# Fitting a minibinder to UbiX

How can a small helical protein cover a surface where nonpolar side chains lie beside charged ones? Burying the former is usually favorable, while burying the latter takes away water that the binder may not replace. This site on the flavin prenyltransferase UbiX from Saccharolobus solfataricus poses that problem. The structures here are computed, and so is every verdict on binding; nothing is measured.

Target sequence: MVKEAGTKNRREKTKRIIIGISGASGTIYGIRTVQFLNELGYEIHIIISKSAEKVAQKELGINLINELKKYSSYIYNQSQIEASPSSSSFSITSKGMIIIPCSIKTLAEIANGIGSNLLSRTALNFIRTNKRLVLVIRETPLGAIELENALKLARLGVYIMPASPAFYILPKNIDDMINFIVGKALDLLGIKHDIYKRWKG

Starting binder: SMLEMFEELLEMAEKGMEKGSPSPNMEVLLELAAQVVEYMKKNGLIDDEEEMDLYAQIQEEQAKIEAAN

Predicted complex (target, then binder):
Amino acid sequence: MVKEAGTKNRREKTKRIIIGISGASGTIYGIRTVQFLNELGYEIHIIISKSAEKVAQKELGINLINELKKYSSYIYNQSQIEASPSSSSFSITSKGMIIIPCSIKTLAEIANGIGSNLLSRTALNFIRTNKRLVLVIRETPLGAIELENALKLARLGVYIMPASPAFYILPKNIDDMINFIVGKALDLLGIKHDIYKRWKG
Amino acid sequence: SMLEMFEELLEMAEKGMEKGSPSPNMEVLLELAAQVVEYMKKNGLIDDEEEMDLYAQIQEEQAKIEAAN
């Protein structure tokens, strides 16, 4: 592959972000994250579970893959365990990974070192290479097992983010709630954005 | 136990602050601690007074984070 000399922005570190969408309620959070990252100019690699496709059809009446193709050409089913996200060099050269929404099944797999599919294997690589990993947990209430799995990963520096929007924005509308959750996940990766209001600065 | 999990989450949040500037993870750890309080309350492991005390501890840690900014 031929690369142009003097590439336009050699000072930029990495523009790659991995987005996982698993089979929990709130597929719209994943779609909104991809939409906004595309607007920001990131190279987005998206790993989806079969359950996420079913949830998107049920919740939104859409084909998840077709919707996501509007924003990225790098879309993988979690069964493609040998796809490029599965290598540790991929995590090393990426800014970070967000699984949004993260199912309790995916949480448990990662917490127990079970990398039997592309999504969990890629997440485990981010942990191993000390790169930022955000798990946005939509399922409530969390039981003792889920809380123990979350603590285990938190001890390893993984960001376990409950989908709990700030109280003062909840009654307004669903778009503000979605933007707040997505914006907080991006904050955890150190991504600058203005998707929600920051009244203190 | 759930109470030990709560205490560990608070300790982790406080330790992150001591290493420098507050990080986004400290607020997330406190939100996770609030999930543990909710679990204990819903399952009858704590009463209303204990619940209030645990939430007050979370608020105290949040105040430390805000003061460090």

The binder has 69 residues, so every residue numbered above 100 belongs to the target. Binder helix 1 lies along the target helix bearing Ala144, Leu147, Leu151 and Arg155. Helix 2 also reaches the Tyr159 to Pro162 strand and another helix bearing Lys184 and Leu188. Each mutant is made from, and compared with, the working design, meaning the best so far.

## 1. What do E27W+V28L do in helix 2?

Prediction: Predicted affinity is essentially unchanged, and the starting binder remains the working design. Glu27 had a salt bridge to target Lys184, whereas tryptophan only grazes Phe167 and Tyr168. Leu28 keeps valine's contacts with Met161 and Leu188 and trades Ile160 for Tyr159. Gains and losses may cancel.

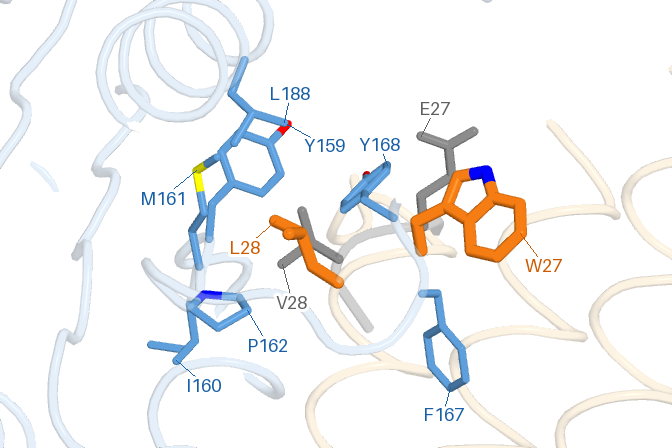
E27W+V28L near target Tyr159, Met161, Tyr168 and Leu188, with old side chains gray, new ones orange and target residues blue. Each close-up shows one of several predicted models, with close polar atoms joined by dashes; the discussion ignores those that don't recur across predictions.

## 2. How do L9F+M12L fare in helix 1?

Prediction: The calculation favors this pair, and both substitutions enter the working design. Phe9 keeps leucine's contact with target Leu151 and adds Ala150, while Leu12 holds Ala154 but loses methionine's contact with Arg155. The broad ring may cover this nonpolar helix face more fully, though neither substitution can be credited alone.

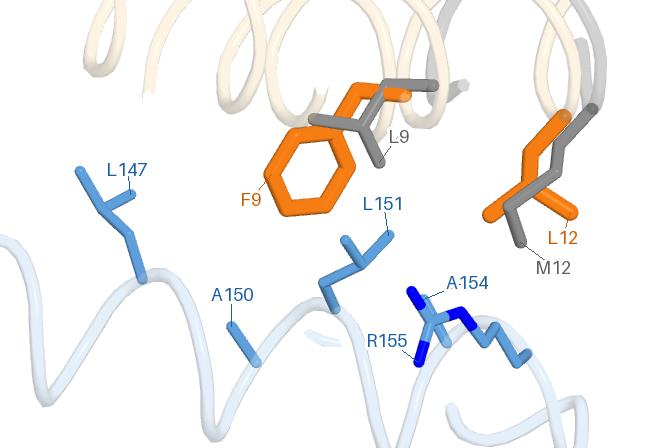
L9F+M12L beside target Ala150, Leu151, Ala154 and Arg155.

## 3. What if E31K reverses a charge in helix 2?

Prediction: Predicted affinity is lower, so Glu31 stays. Both glutamate and lysine merely brush target Pro162, and a salt bridge even appears between binder Glu66 and target Lys200. The contacts do not explain the loss.

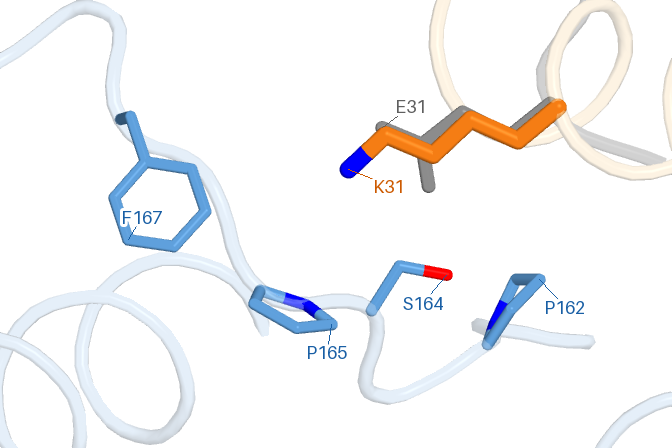
E31K near target Pro162, Ser164, Pro165 and Phe167.

## 4. What follows from P24L, early in helix 2?

Prediction: The result is a predicted loss, and Pro24 is retained. Proline rests against target Asp187 and Leu188, but leucine meets only Asp187, and the salt bridge from binder Glu27 to Lys184 disappears. Proline's rigid ring may help seat this end of the helix.

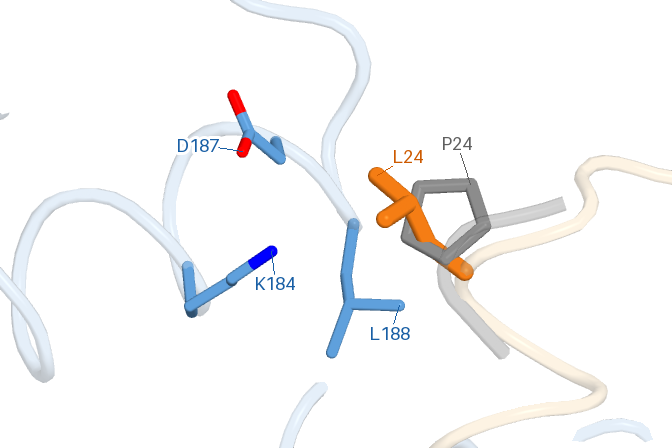
P24L beside target Lys184, Asp187 and Leu188.

## 5. What comes of M5D+E38F?

Prediction: Predicted affinity is far lower, and the pair is discarded. In helix 1, Met5 had lain against target Leu147, Glu148 and Leu151, while Glu38 in helix 2 scarcely reached Pro141. The mutant cannot be placed reliably, so its contacts are unknown. A short acid facing two leucines and a glutamate is a plausible culprit, but Phe38 may contribute.

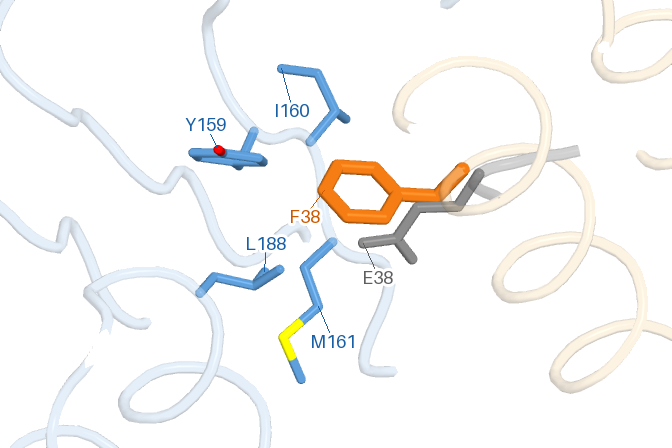
E38F, with the old binder laid onto the new pose, near target Tyr159, Ile160, Met161 and Leu188.

## 6. How does E8I affect helix 1?

Prediction: The predicted effect is negative, so Glu8 remains. Glutamate touches target Leu151 and forms a salt bridge with Arg155. Isoleucine touches both but cannot pair with the charge, which probably matters more than the hydrogen bonds that helix 2 gains to Tyr168.

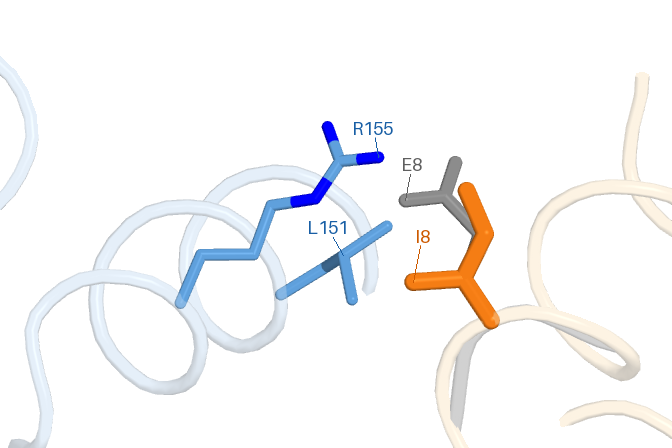
E8I beside target Leu151 and Arg155.

## 7. What does M2F do at the start of helix 1?

Prediction: It is disfavored by the calculation and is not kept. Phenylalanine lies on target Ala144 just as methionine does, so the ring finds no new partner. Elsewhere, binder Leu32 leaves Ile160 while Leu12 and Glu31 gain contacts, a mixture that offers no clear cause.

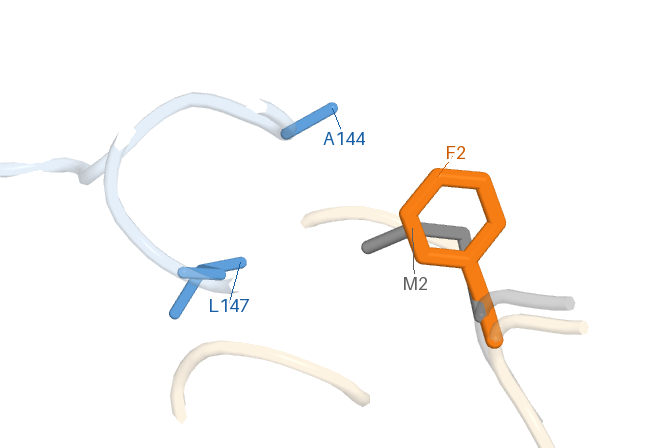
M2F near target Ala144 and Leu147.

## 8. What happens with Q62V in helix 3?

Prediction: Predicted affinity holds about level, and the working design keeps Gln62. Glutamine has no lasting target contact, whereas valine meets Phe167, as binder Leu30 now does too. Additional nonpolar contact in this region seems to bring little.

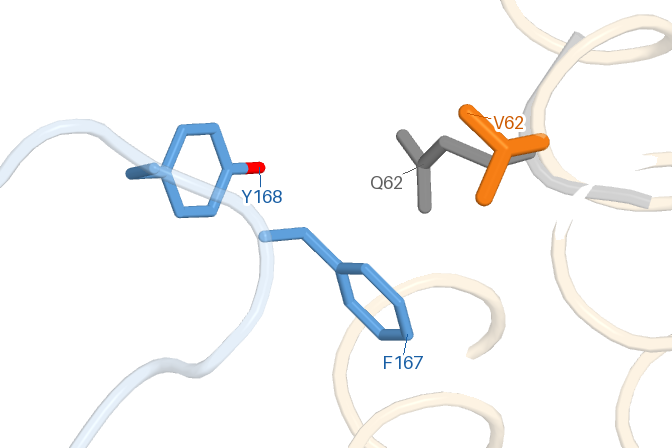
Q62V near target Phe167 and Tyr168.

## 9. How does N25H fare in helix 2?

Prediction: Predicted affinity is higher, and His25 joins the working design. Asparagine simply rests on target Tyr159. Histidine keeps that contact, adds a hydrogen bond to the tyrosine and reaches Leu188. A polar ring may suit a spot that offers both nonpolar surface and a hydrogen-bonding partner.

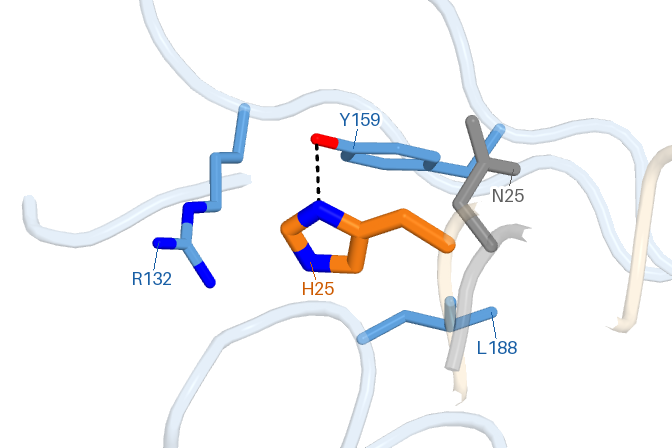
N25H beside target Arg132, Tyr159 and Leu188.

## 10. What do A34F+E38I do farther along helix 2?

Prediction: The predicted effect is neutral, and neither is carried forward. Ala34 had no regular partner, while Phe34 lies against target Ala166 and Phe167. Ile38, like the glutamate before it, only skims Pro141. Again, covering Phe167 comes with no evident benefit.

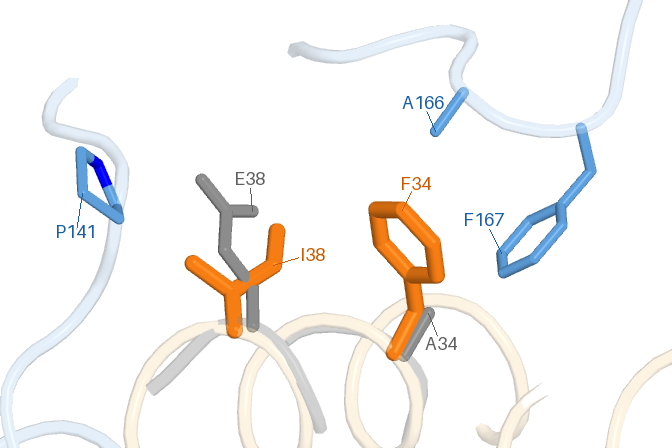
A34F+E38I near target Pro141, Ala166 and Phe167.

## 11. What is the effect of F9D+Q62M?

Prediction: There is a large predicted loss, so the working design stands. Phe9 had covered target Leu151, which aspartate hardly reaches, and binder His25 loses its hydrogen bond to Tyr159. In helix 3, Met62 gives up only glutamine's faint contact with Phe167. Since valine is tolerated there, the likelier cause is a charge replacing the ring against a nonpolar face.

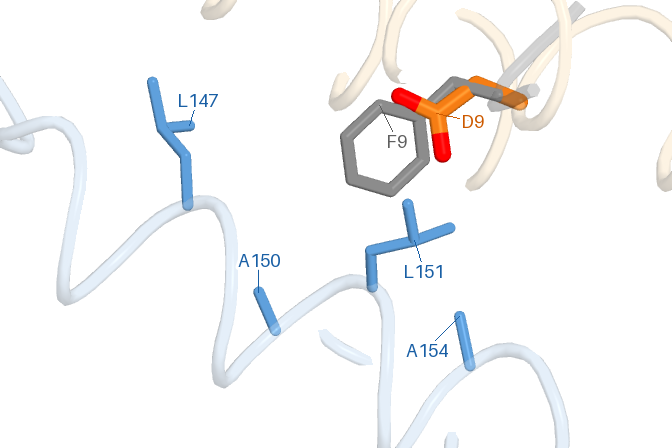
F9D beside target Leu147, Ala150, Leu151 and Ala154.

## 12. Where do L12M+E61L lead?

Prediction: The calculation strongly disfavors the pair, and both are dropped. Leu12 had contacted target Ala154 and Arg155, while Glu61 in helix 3 had no consistent partner. No dependable bound arrangement emerges, so contacts cannot explain the result. The starting binder accommodates Met12, which hints that Leu61, or methionine among its altered neighbors, is responsible.

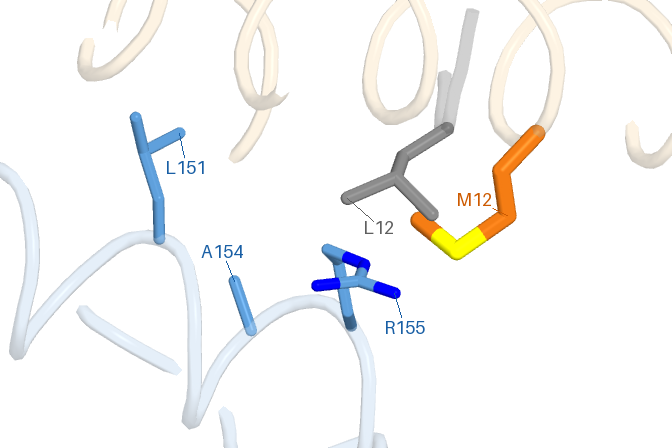
L12M near target Leu151, Ala154 and Arg155.

## 13. What does P22M do in the loop before helix 2?

Prediction: Little changes in predicted affinity, and Pro22 stays. Neither proline nor methionine holds a target contact here. Binder His25 loses its hydrogen bond to Tyr159 and its contact with Leu188, suggesting that these may not fully explain its earlier advantage.

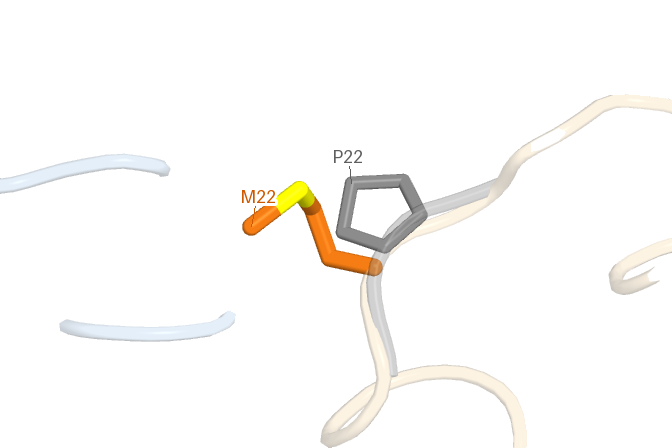
P22M, with no target residue close enough to be drawn.

## 14. What if V28N puts a polar group in helix 2?

Prediction: This brings a predicted gain, and Asn28 enters the working design. Valine lay against target Met161 and Leu188. Asparagine keeps Met161, meets Pro162 and hydrogen-bonds to Lys184, while binder Pro22 picks up Leu188. The amide probably offers the lysine a partner that neither valine nor the leucine of mutant 1 can supply.

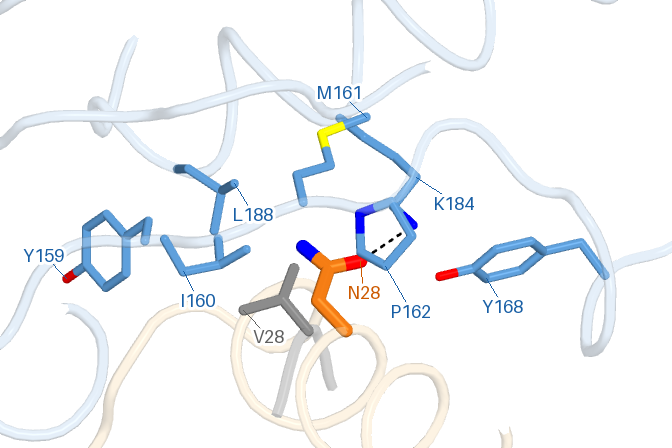
V28N among target Met161, Pro162, Lys184 and Leu188.

## 15. How do P22M+A63D fare on this background?

Prediction: Predicted affinity is probably lower, and the pair is left out. Pro22 now lies against target Tyr159 and Leu188, and methionine exchanges Tyr159 for Asp187. Position 63 in helix 3 has no persistent target contact as either residue. The proline may matter more now that it touches the target, but an effect of the added charge cannot be excluded.

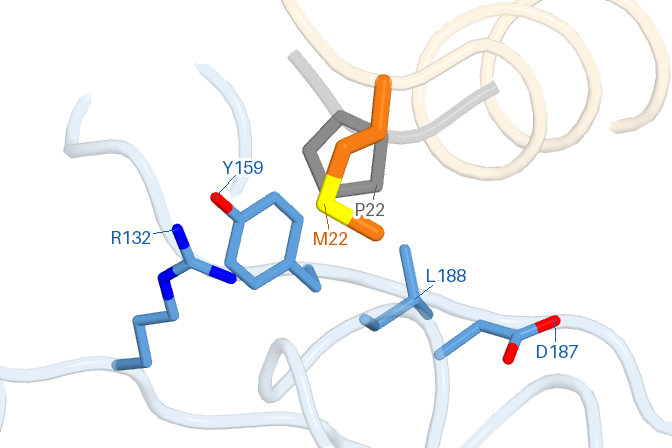
P22M near target Arg132, Tyr159, Asp187 and Leu188.

## 16. What results from V36T in helix 2?

Prediction: The calculation shows no real preference, so Val36 remains. Threonine has a similar shape but makes only glancing contact with target Leu147, where valine sits more closely. New helix 2 contacts with Pro165 and Tyr168 may compensate.

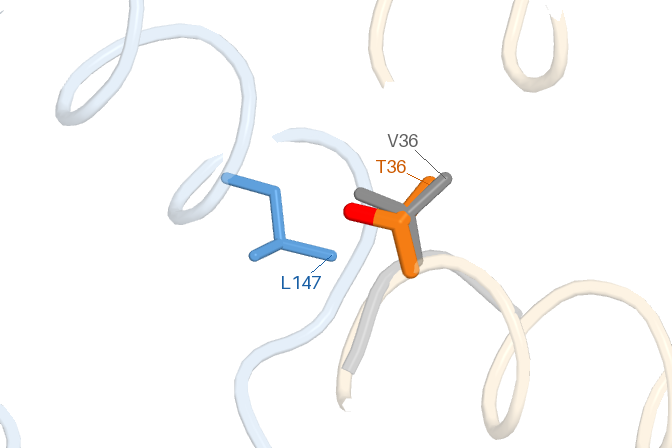
V36T beside target Leu147.

## Which design emerges?

The best design overall carries L9F+M12L+N25H+V28N. Its predicted affinity is far higher than that of the starting binder, and its interface is modelled with confidence.

Final sequence: SMLEMFEEFLELAEKGMEKGSPSPHMENLLELAAQVVEYMKKNGLIDDEEEMDLYAQIQEEQAKIEAAN

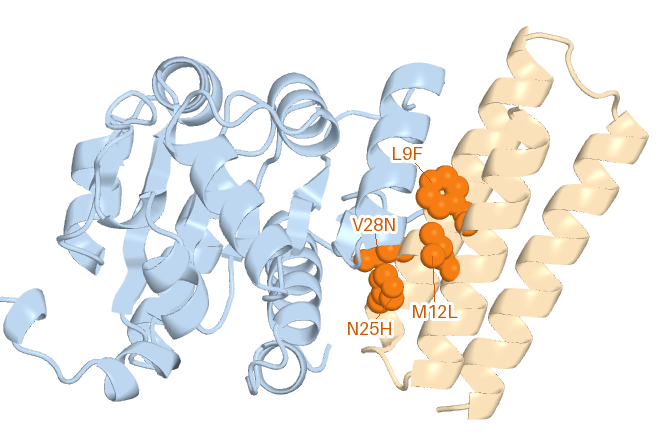
The whole final complex, with the target pale blue, the binder pale orange and side chains that differ from the start as orange spheres.

## What does this target want from a binder?

Along helix 1, the predictions favor nonpolar side chains over target Leu147, Leu151 and Ala154: Met5, and Phe9 together with Leu12. Beside them, they favor an acid at position 8 to pair with Arg155, and methionine over phenylalanine at position 2.

In helix 2, they favor mixed chemistry: rigid Pro24 against target Leu188, the polar ring of His25 on Tyr159, and the amide of Asn28 bonded to Lys184. Binder Leu32 covers Ile160 and Pro162, while Gln35 and Tyr39 meet the stretch from Leu142 to Ala144, though these three positions are untested. Position 36 accepts valine or threonine.

The predictions argue against removing the charge at position 8, reversing it at 31, or putting leucine at 24. The largest predicted losses accompany aspartate at 5 or 9 and the L12M+E61L pair, all in double mutants where blame is uncertain. Extra nonpolar contact around target Phe167 earns no predicted gain.